Engineer: The site on this NAD(P)-binding domain-containing protein mixes nonpolar side chains and loop backbone with many arginines. A binder has to cover the greasy parts while accommodating charges that are costly to take out of water. Our candidate is a 121-residue nanobody, with each chain numbered sequentially rather than by an antibody scheme.

The target is: MTGATGVLGSALTPRLVEAGFEVRAASRGARQARGPVEWVVADIATGAGLDGALAGVDTVLHLAAAPYRGRYTRQVDLEGTRRLADAAARAGVEHLVYPSIVGIDHVPWGYFRTKVAAEEALAASAVPWSIVRITQFHDFVDRAFTAMARLGVLVADRGVPVQPVDPRDAADRLVEQAGRAASRAVEVFGGPQVLSFDEAARCWLEGGGRRRPVLPLRIPGELGRAFRAGHLTTGPGGRTTWREFLHENRG

The starting nanobody is: EVQLVESGGGVVQPGGSLRLSCAASGFTIRNYAMSWVRQAPGKGPEWVSSILRYDGFTLYADSVKGRFTISRDNSKNTLYLQMNSLRPEDTALYYCARDADGDTLGVYDYSSQGTLVTVSS

A model of the two together, with the target as the first chain:
Amino acid sequence: MTGATGVLGSALTPRLVEAGFEVRAASRGARQARGPVEWVVADIATGAGLDGALAGVDTVLHLAAAPYRGRYTRQVDLEGTRRLADAAARAGVEHLVYPSIVGIDHVPWGYFRTKVAAEEALAASAVPWSIVRITQFHDFVDRAFTAMARLGVLVADRGVPVQPVDPRDAADRLVEQAGRAASRAVEVFGGPQVLSFDEAARCWLEGGGRRRPVLPLRIPGELGRAFRAGHLTTGPGGRTTWREFLHENRG
Amino acid sequence: EVQLVESGGGVVQPGGSLRLSCAASGFTIRNYAMSWVRQAPGKGPEWVSSILRYDGFTLYADSVKGRFTISRDNSKNTLYLQMNSLRPEDTALYYCARDADGDTLGVYDYSSQGTLVTVSS
């Protein structure tokens, strides 16, 4: 598994262990631990240590991502995914599971184009694969509102729907995928509720006991039209609501 | 601004106990994997323990398993390391670190200055 300490990886690691998987976590930093999780040193951006990390591995959960990091995003998300898929095929890996993002092929955003390219690279590889496109994690939505709140105002396009999803619900879905044969298909998984962006913002303020103006704004151009078209949403899948996440997360 | 401020170091006899604290600011501790790392005199950094996001899944180095306990208090935004049955080889500078987001693949992006733990007769 790549990305074991990230948002999704932290939820997925304990669930894989509970389901009876022997987990090997690949990271650039060394950790010497025994038990249900083995740590190995590997860097998917460079390929260092990758063949050793894949030795004897049946299934790969590829969670590592570096969004909004310029050339490093391409090194991790595209080139790293291609490199990992090729190395996994050589190692005889039977299943590579890749979590992706709902709507990336309909929204003209540079990071989403990189994710589309990564999906295409995986689908063209020799490794048996499954892709699960997921809506926006609660944590990423929370970070966006936190950043706006530091500036003193929340800005919300009332026409933009969001479908916040809990990483723990996504983790449960990925454990199920890892236990199956490779689908060679792109599937979707969304949060329990589709909210307008201003509804999500108001819920965020209520959950935190914070007061900030919510300024209505229309996102301009083709990007704004794509967001308002609802391409980042899908049918319900998860159970943990945005409000429930906020109550657990407030300290 | 992300800050990590540790406390609780000191001198203790073998078999004694200490509790280290790491107060976090600028981020919500529950939303990150957090680690304790130690550096003994003349040695490189050694990972000690981690607590993962959300459910608080814990990991320990073999050298400390059964003696040390990592925990966090989300209401105080504080990470802890309870160190029991201390040995002279546990003598080190201890610091807490935030594991980097998944985009940096298991490196630390912020760490504290460190607190000295000395275990001697």

Analyst: The structures, and every verdict on whether binding rises, falls or holds, are computed rather than measured. Each design is built on and compared with the incumbent, the best so far. Residues belong to the binder unless we assign them to the target.

Engineer: What does D55V do in CDR2?

Analyst: It is predicted to destabilize the complex greatly, so the start remains the incumbent. D55 forms a salt bridge with target R15, whereas the valine variant has no reliable placement on the target. Since this is a lone mutation, the likely lesson is that the arginine needs a carboxylate partner, a role valine cannot fill.

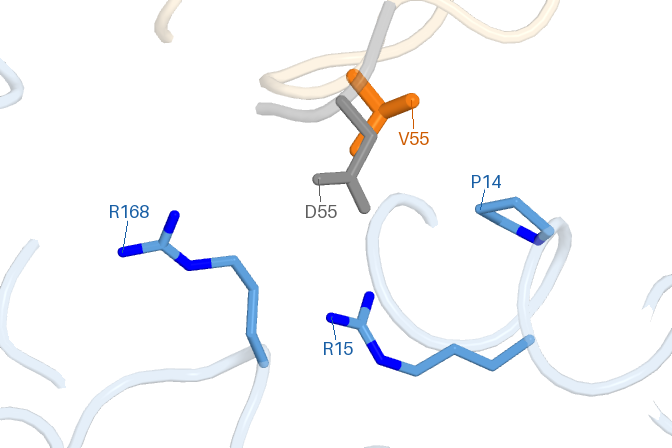
D55V beside target P14, R15 and R168, with the old side chain gray, the new one orange and target residues blue. Each close-up shows one of several predicted models, with close polar atoms joined by dashes; only those that persist from model to model count as bonds in the text.

Engineer: How about Y108W, late in CDR3?

Analyst: Predicted binding is about the same, and the mutation is not kept. Tyrosine only grazes target R31, while the broader tryptophan ring rests against it. Elsewhere, T104 gains a hydrogen bond to the backbone of target A65, and the G26 backbone loses its bond to target R150. The gains and loss may cancel.

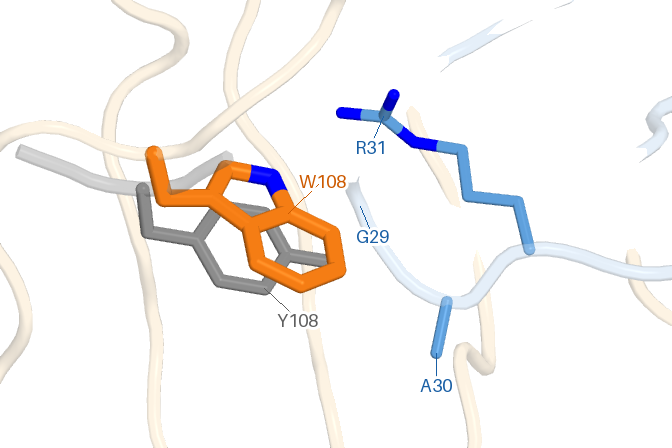
Y108W with target G29, A30 and R31.

Engineer: And D103N/T104D, which moves a negative charge along CDR3?

Analyst: Predicted stability hardly changes, so the incumbent stays. D103 has a salt bridge to target R69 and contacts with target A65 and A66; N103 instead hydrogen-bonds to target Y72. Position 104 skims the surface either way, and L105 picks up target V76. The loop seems able to trade one set of contacts for another.

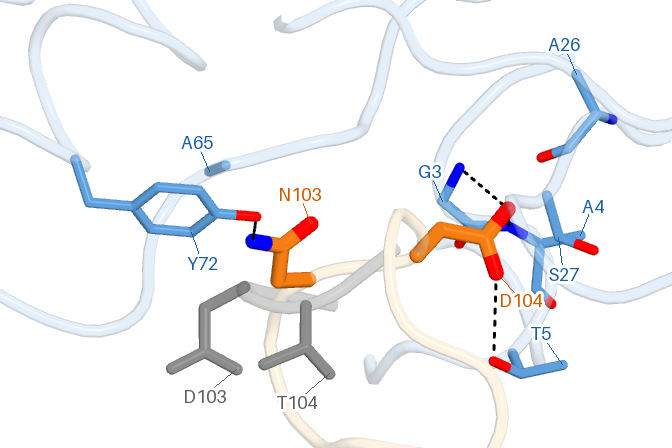
D103N/T104D near target T5, S27, A65 and Y72, with the old binder laid onto the new pose.

Engineer: What happens with S50E/Y54I, at the base and tip of CDR2?

Analyst: Predicted binding is far weaker, and both are discarded. Y54 lies against target V7, S10, A11 and P167 and hydrogen-bonds to target D139, while S50 just brushes target R31. No convincing complex emerges for the variant. Isoleucine lacks the ring and hydroxyl, and glutamate may crowd the serine's space, so either could be responsible.

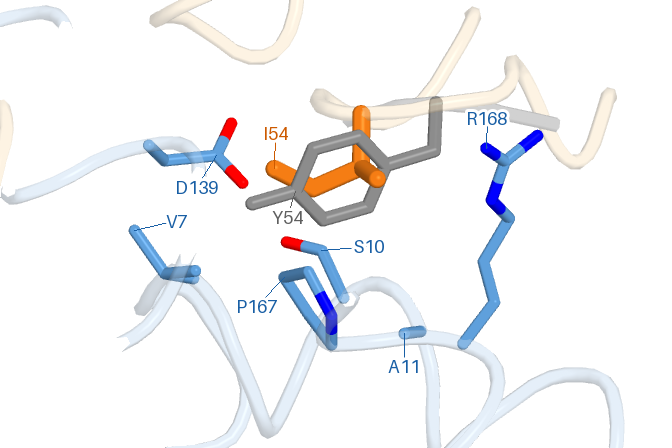
Y54I among target V7, S10, A11, D139, P167 and R168.

Engineer: What about Y54I/F57S, both in CDR2?

Analyst: That pair is predicted to destabilize the complex and is dropped. The nanobody sits differently, with I54 against target E248. F57 had covered target T13, P14 and V37, but serine finds no lasting partner. Removing both rings plausibly costs the nonpolar surface that holds CDR2 in place, though their shares cannot be separated.

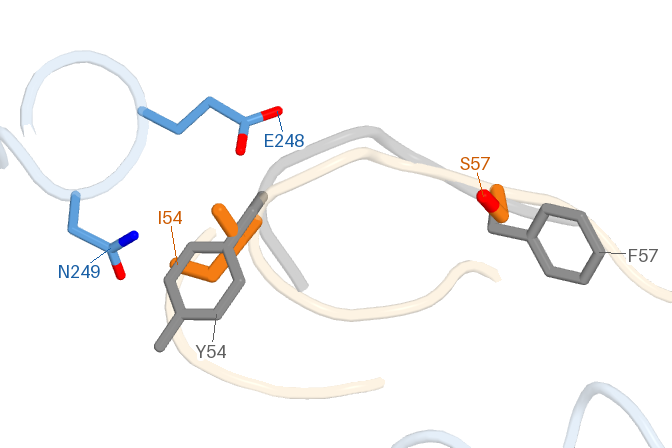
Y54I/F57S with target E248 and N249, the old binder overlaid on the new pose.

Engineer: How does T58K/G106P fare, spanning CDR2 and CDR3?

Analyst: It is predicted to stabilize the complex and becomes the incumbent. Direct contacts don't explain it, since neither new residue holds onto the target. Nearby, D103 gains contacts with target A64 and Y72, and T104 meets target R69, while L105 loses its backbone bond to target R28. Replacing flexible glycine with proline may favor a useful loop shape, but the lysine could contribute too.

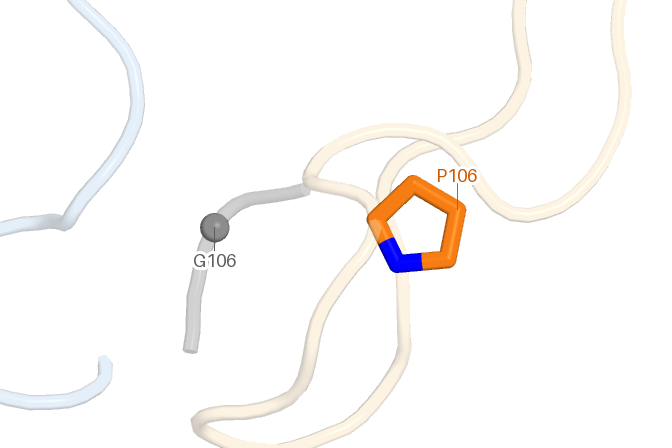
G106P, with the old binder laid onto the new pose and no target residue close enough to draw.

Engineer: And R53G/L105P, in the same loops?

Analyst: Predicted binding is stronger, so both mutations carry forward. R53 contacts target T5, G6, V7 and S10, but brings its positive charge near target R143. Glycine keeps a backbone hydrogen bond to target S10 without that charge. P105 leans on target Y72, where leucine had met target R28. Meanwhile, Y32 settles against target R143, and R30 forms a salt bridge with target E248. Relief of repulsion is a plausible cause, although this pair doesn't isolate it.

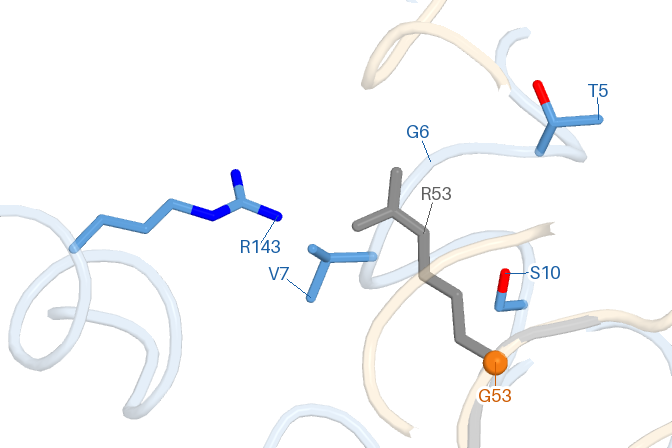
R53G beside target T5, G6, V7, S10 and R143.

Engineer: What comes of Y54G/D103F?

Analyst: The complex is predicted to be greatly destabilized, and the incumbent stands. Y54 now touches target V7, P167 and R168 and still bonds to target D139, while D103 rests on target A64. The variant cannot be placed with confidence. Glycine removes the aromatic surface from CDR2, and phenylalanine may be too bulky for its spot in CDR3.

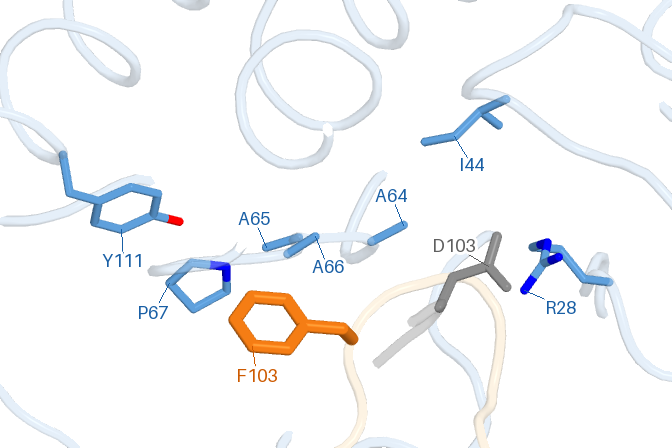
D103F laid onto the earlier design's pose, near target R28, I44, A64, A65 and A66.

Engineer: What about N31G/L52W, across CDR1 and CDR2?

Analyst: Much weaker binding is predicted, so the pair is set aside. In the incumbent, N31 hydrogen-bonds to target N249, and L52 fits against target S10 and T13; the variant has no dependable binding geometry. Tryptophan could overfill the space beside that helix, or the missing amide could matter. This design alone cannot distinguish them.

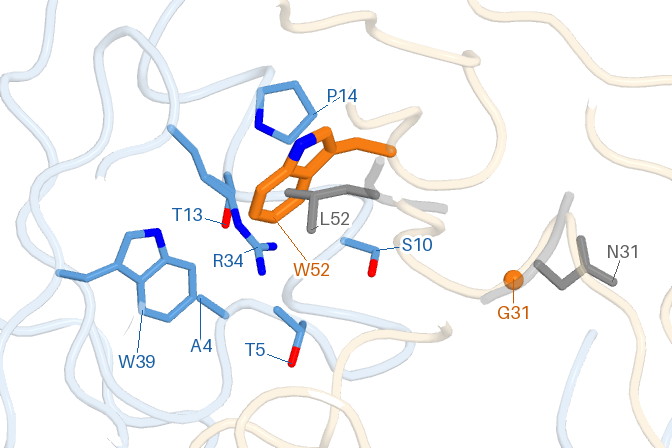
N31G/L52W with target T5, S10, T13, P14 and W39.

Engineer: What does A33G do by itself in CDR1?

Analyst: It is predicted to destabilize the complex severely, so alanine stays. A33 sits against target T5, and with glycine there is no clear bound arrangement. Only a methyl group is removed, which suggests that it fills a snug space, restrains the backbone, or both.

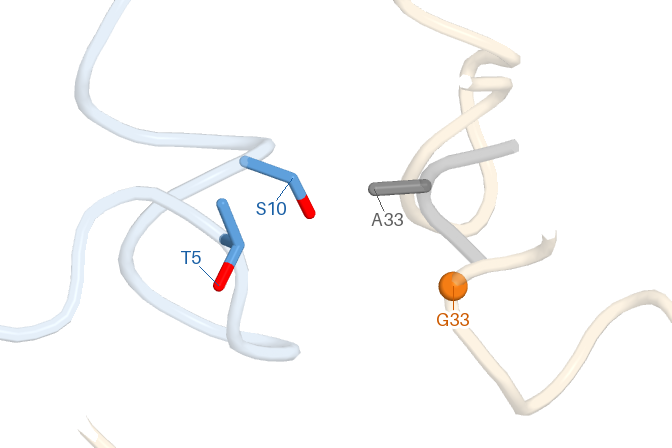
A33G next to target T5 and S10.

Engineer: And N31Y/A100Y, putting tyrosines in CDR1 and CDR3?

Analyst: Predicted binding is essentially unchanged, and neither is adopted. Y31 keeps a hydrogen bond to target N249, adds one to target D142, and touches target D139 and F245. Where A100 scarcely reached target T5, Y100 bonds to target R69. However, Y32 loses its packing on target R143, F57 leaves target V17, and D101 loses a bond to the backbone of target V7. The new contacts apparently come at the expense of existing ones.

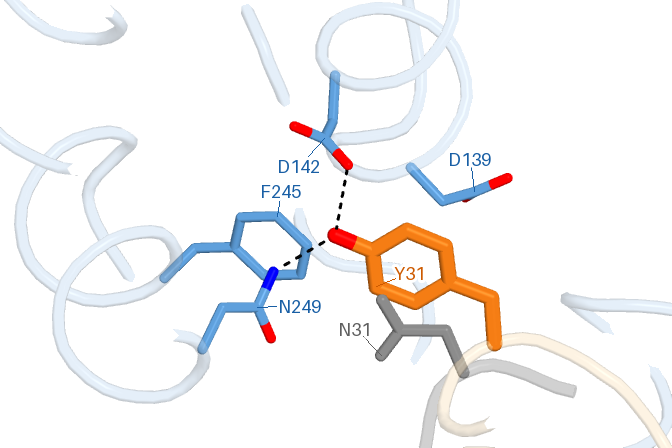
N31Y with target D139, D142, F245 and N249.

Engineer: How does A33N/S35Q do, where CDR1 runs into the framework?

Analyst: Predicted binding is far weaker, leaving the incumbent in place. A33 contacts target T5, and S35 lies at the fringe of target R31. With the larger amides, the nanobody finds no trustworthy position. Crowding or unsatisfied polar groups could explain that, at either site.

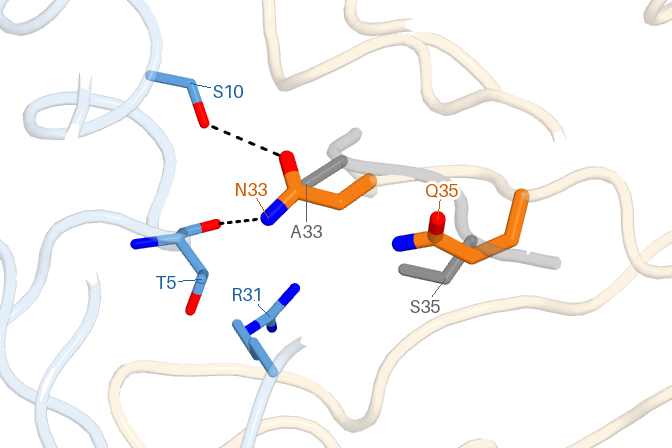
A33N/S35Q near target T5, S10 and R31.

Engineer: What about S50R/D103N?

Analyst: A large destabilization is predicted, and the pair is rejected. In this incumbent, S50 hydrogen-bonds to target R31 and D103 touches target A64; the variant's placement is unresolved. I suspect the arginine, which would put bulk and positive charge beside target R31. D103N was tolerated earlier, but with a different partner mutation and CDR3, so it isn't cleared.

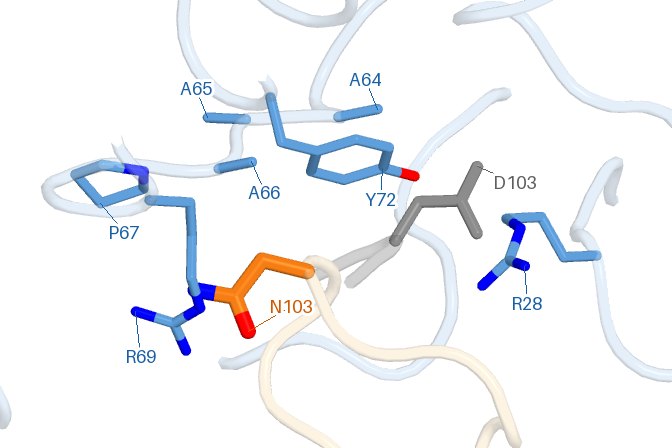
D103N laid onto the earlier design's pose, with target R28, A64, A66, R69 and Y72.

Engineer: And A33N/D99K, in CDR1 and CDR3?

Analyst: Predicted binding weakens sharply, so neither is retained. Both original residues touch target T5, and D99 forms a salt bridge with target R31. The variant moves to another surface, where K99 pairs with target E120 near target R133, and N33 hardly reaches target D105. Charge reversal probably disfavors the original site, though the asparagine may also interfere.

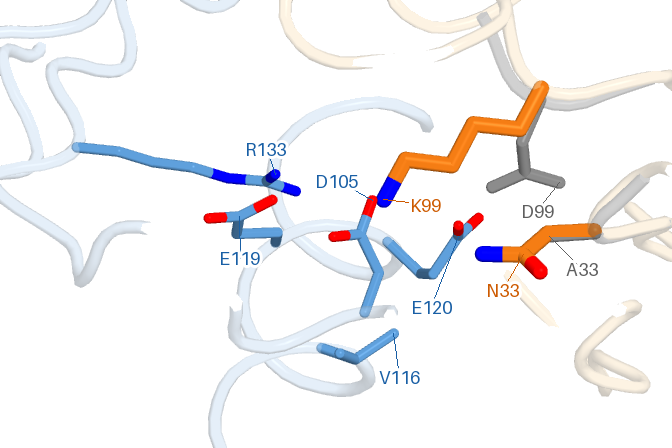
A33N/D99K with target D105, E120 and R133, the old binder overlaid on the new pose.

Engineer: What follows from G26Y/A33L, at opposite ends of CDR1?

Analyst: It is predicted to destabilize the complex heavily and is not kept. The G26 backbone bonds to target R150 and A33 meets target T5, but the variant yields no credible pose. Leucine may be too large despite being nonpolar. Tyrosine could also disturb a backbone shape that glycine permits.

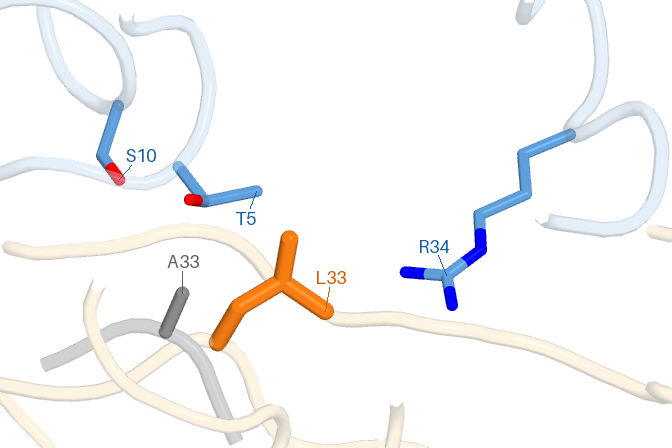
A33L beside target T5, S10 and R34.

Engineer: What does N31G do alone?

Analyst: It is predicted to stabilize the complex, giving a new incumbent. The bond from N31 to target N249 disappears, and glycine only skirts target D139 and R143. Y54 now bonds to target N249 and lies against target F245, leaving target V7. R30 switches its hydrogen bond from target N249 to the backbone of target E248, and G53 loses its bond to target S10. Removing the side chain seems to let the neighbors rearrange favorably. It also points to L52W as the harmful part of N31G/L52W.

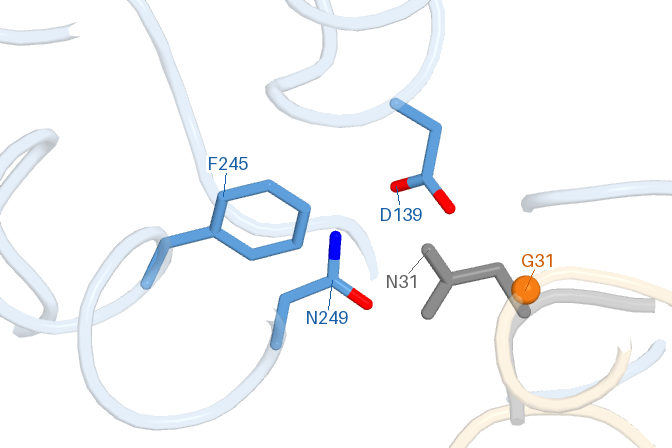
N31G with target D139, F245 and N249.

Engineer: And G53R, restoring the original CDR2 residue?

Analyst: Predicted binding is much weaker, so glycine stays. Arginine recovers its contacts with target T5, G6, V7 and S10, but again approaches target R143. Y32 loses its hydrogen bond and packing with that arginine, and R30 loses its bond to the backbone of target E248. This isolates position 53, and suggests that repulsion and displaced neighbors outweigh the added contacts.

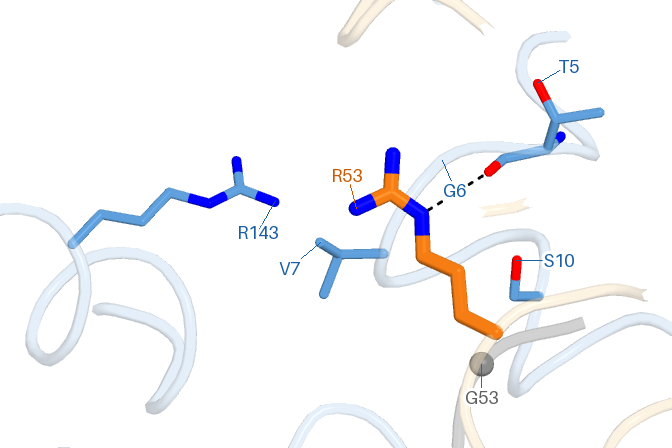
G53R among target T5, G6, V7, S10 and R143.

Engineer: Which design comes out best overall?

Analyst: The one carrying N31G/R53G/T58K/L105P/G106P. Its predicted binding is far stronger than the start's, and its interface is modelled with confidence.

Its sequence is: EVQLVESGGGVVQPGGSLRLSCAASGFTIRGYAMSWVRQAPGKGPEWVSSILGYDGFKLYADSVKGRFTISRDNSKNTLYLQMNSLRPEDTALYYCARDADGDTPPVYDYSSQGTLVTVSS

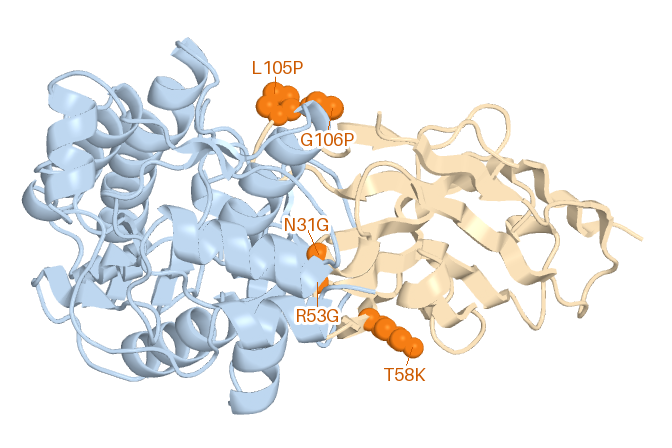
The whole final complex, with the target pale blue, the binder pale orange and side chains that differ from the start as orange spheres.

Engineer: So what does this target want from a binder?

Analyst: The predictions favor acidic side chains facing its arginines: D55 at target R15, D99 at target R31 and D101 at target R143. Of these, only D55 is tested alone. They also favor closely fitted packing, with alanine at 33 against target T5, leucine at 52 against target S10 and T13, and aromatic rings at 54 and 57, though the evidence for the rings comes from paired mutations. In the model, Y32 engages target R143, while framework W47 and L59 cover the stretch from target R31 to W39.

Glycine is favored at 31 and 53, apparently because it lets neighbors engage. Prolines at 105 and 106 belong to improved designs, but neither they nor K58 earn separate credit. The predictions argue against arginine at 53, tryptophan at 52 and replacing A33 or D55, and less directly against positive charge at 50 or 99. An added contact appears worthwhile only if the surrounding fit and charge pairing survive it.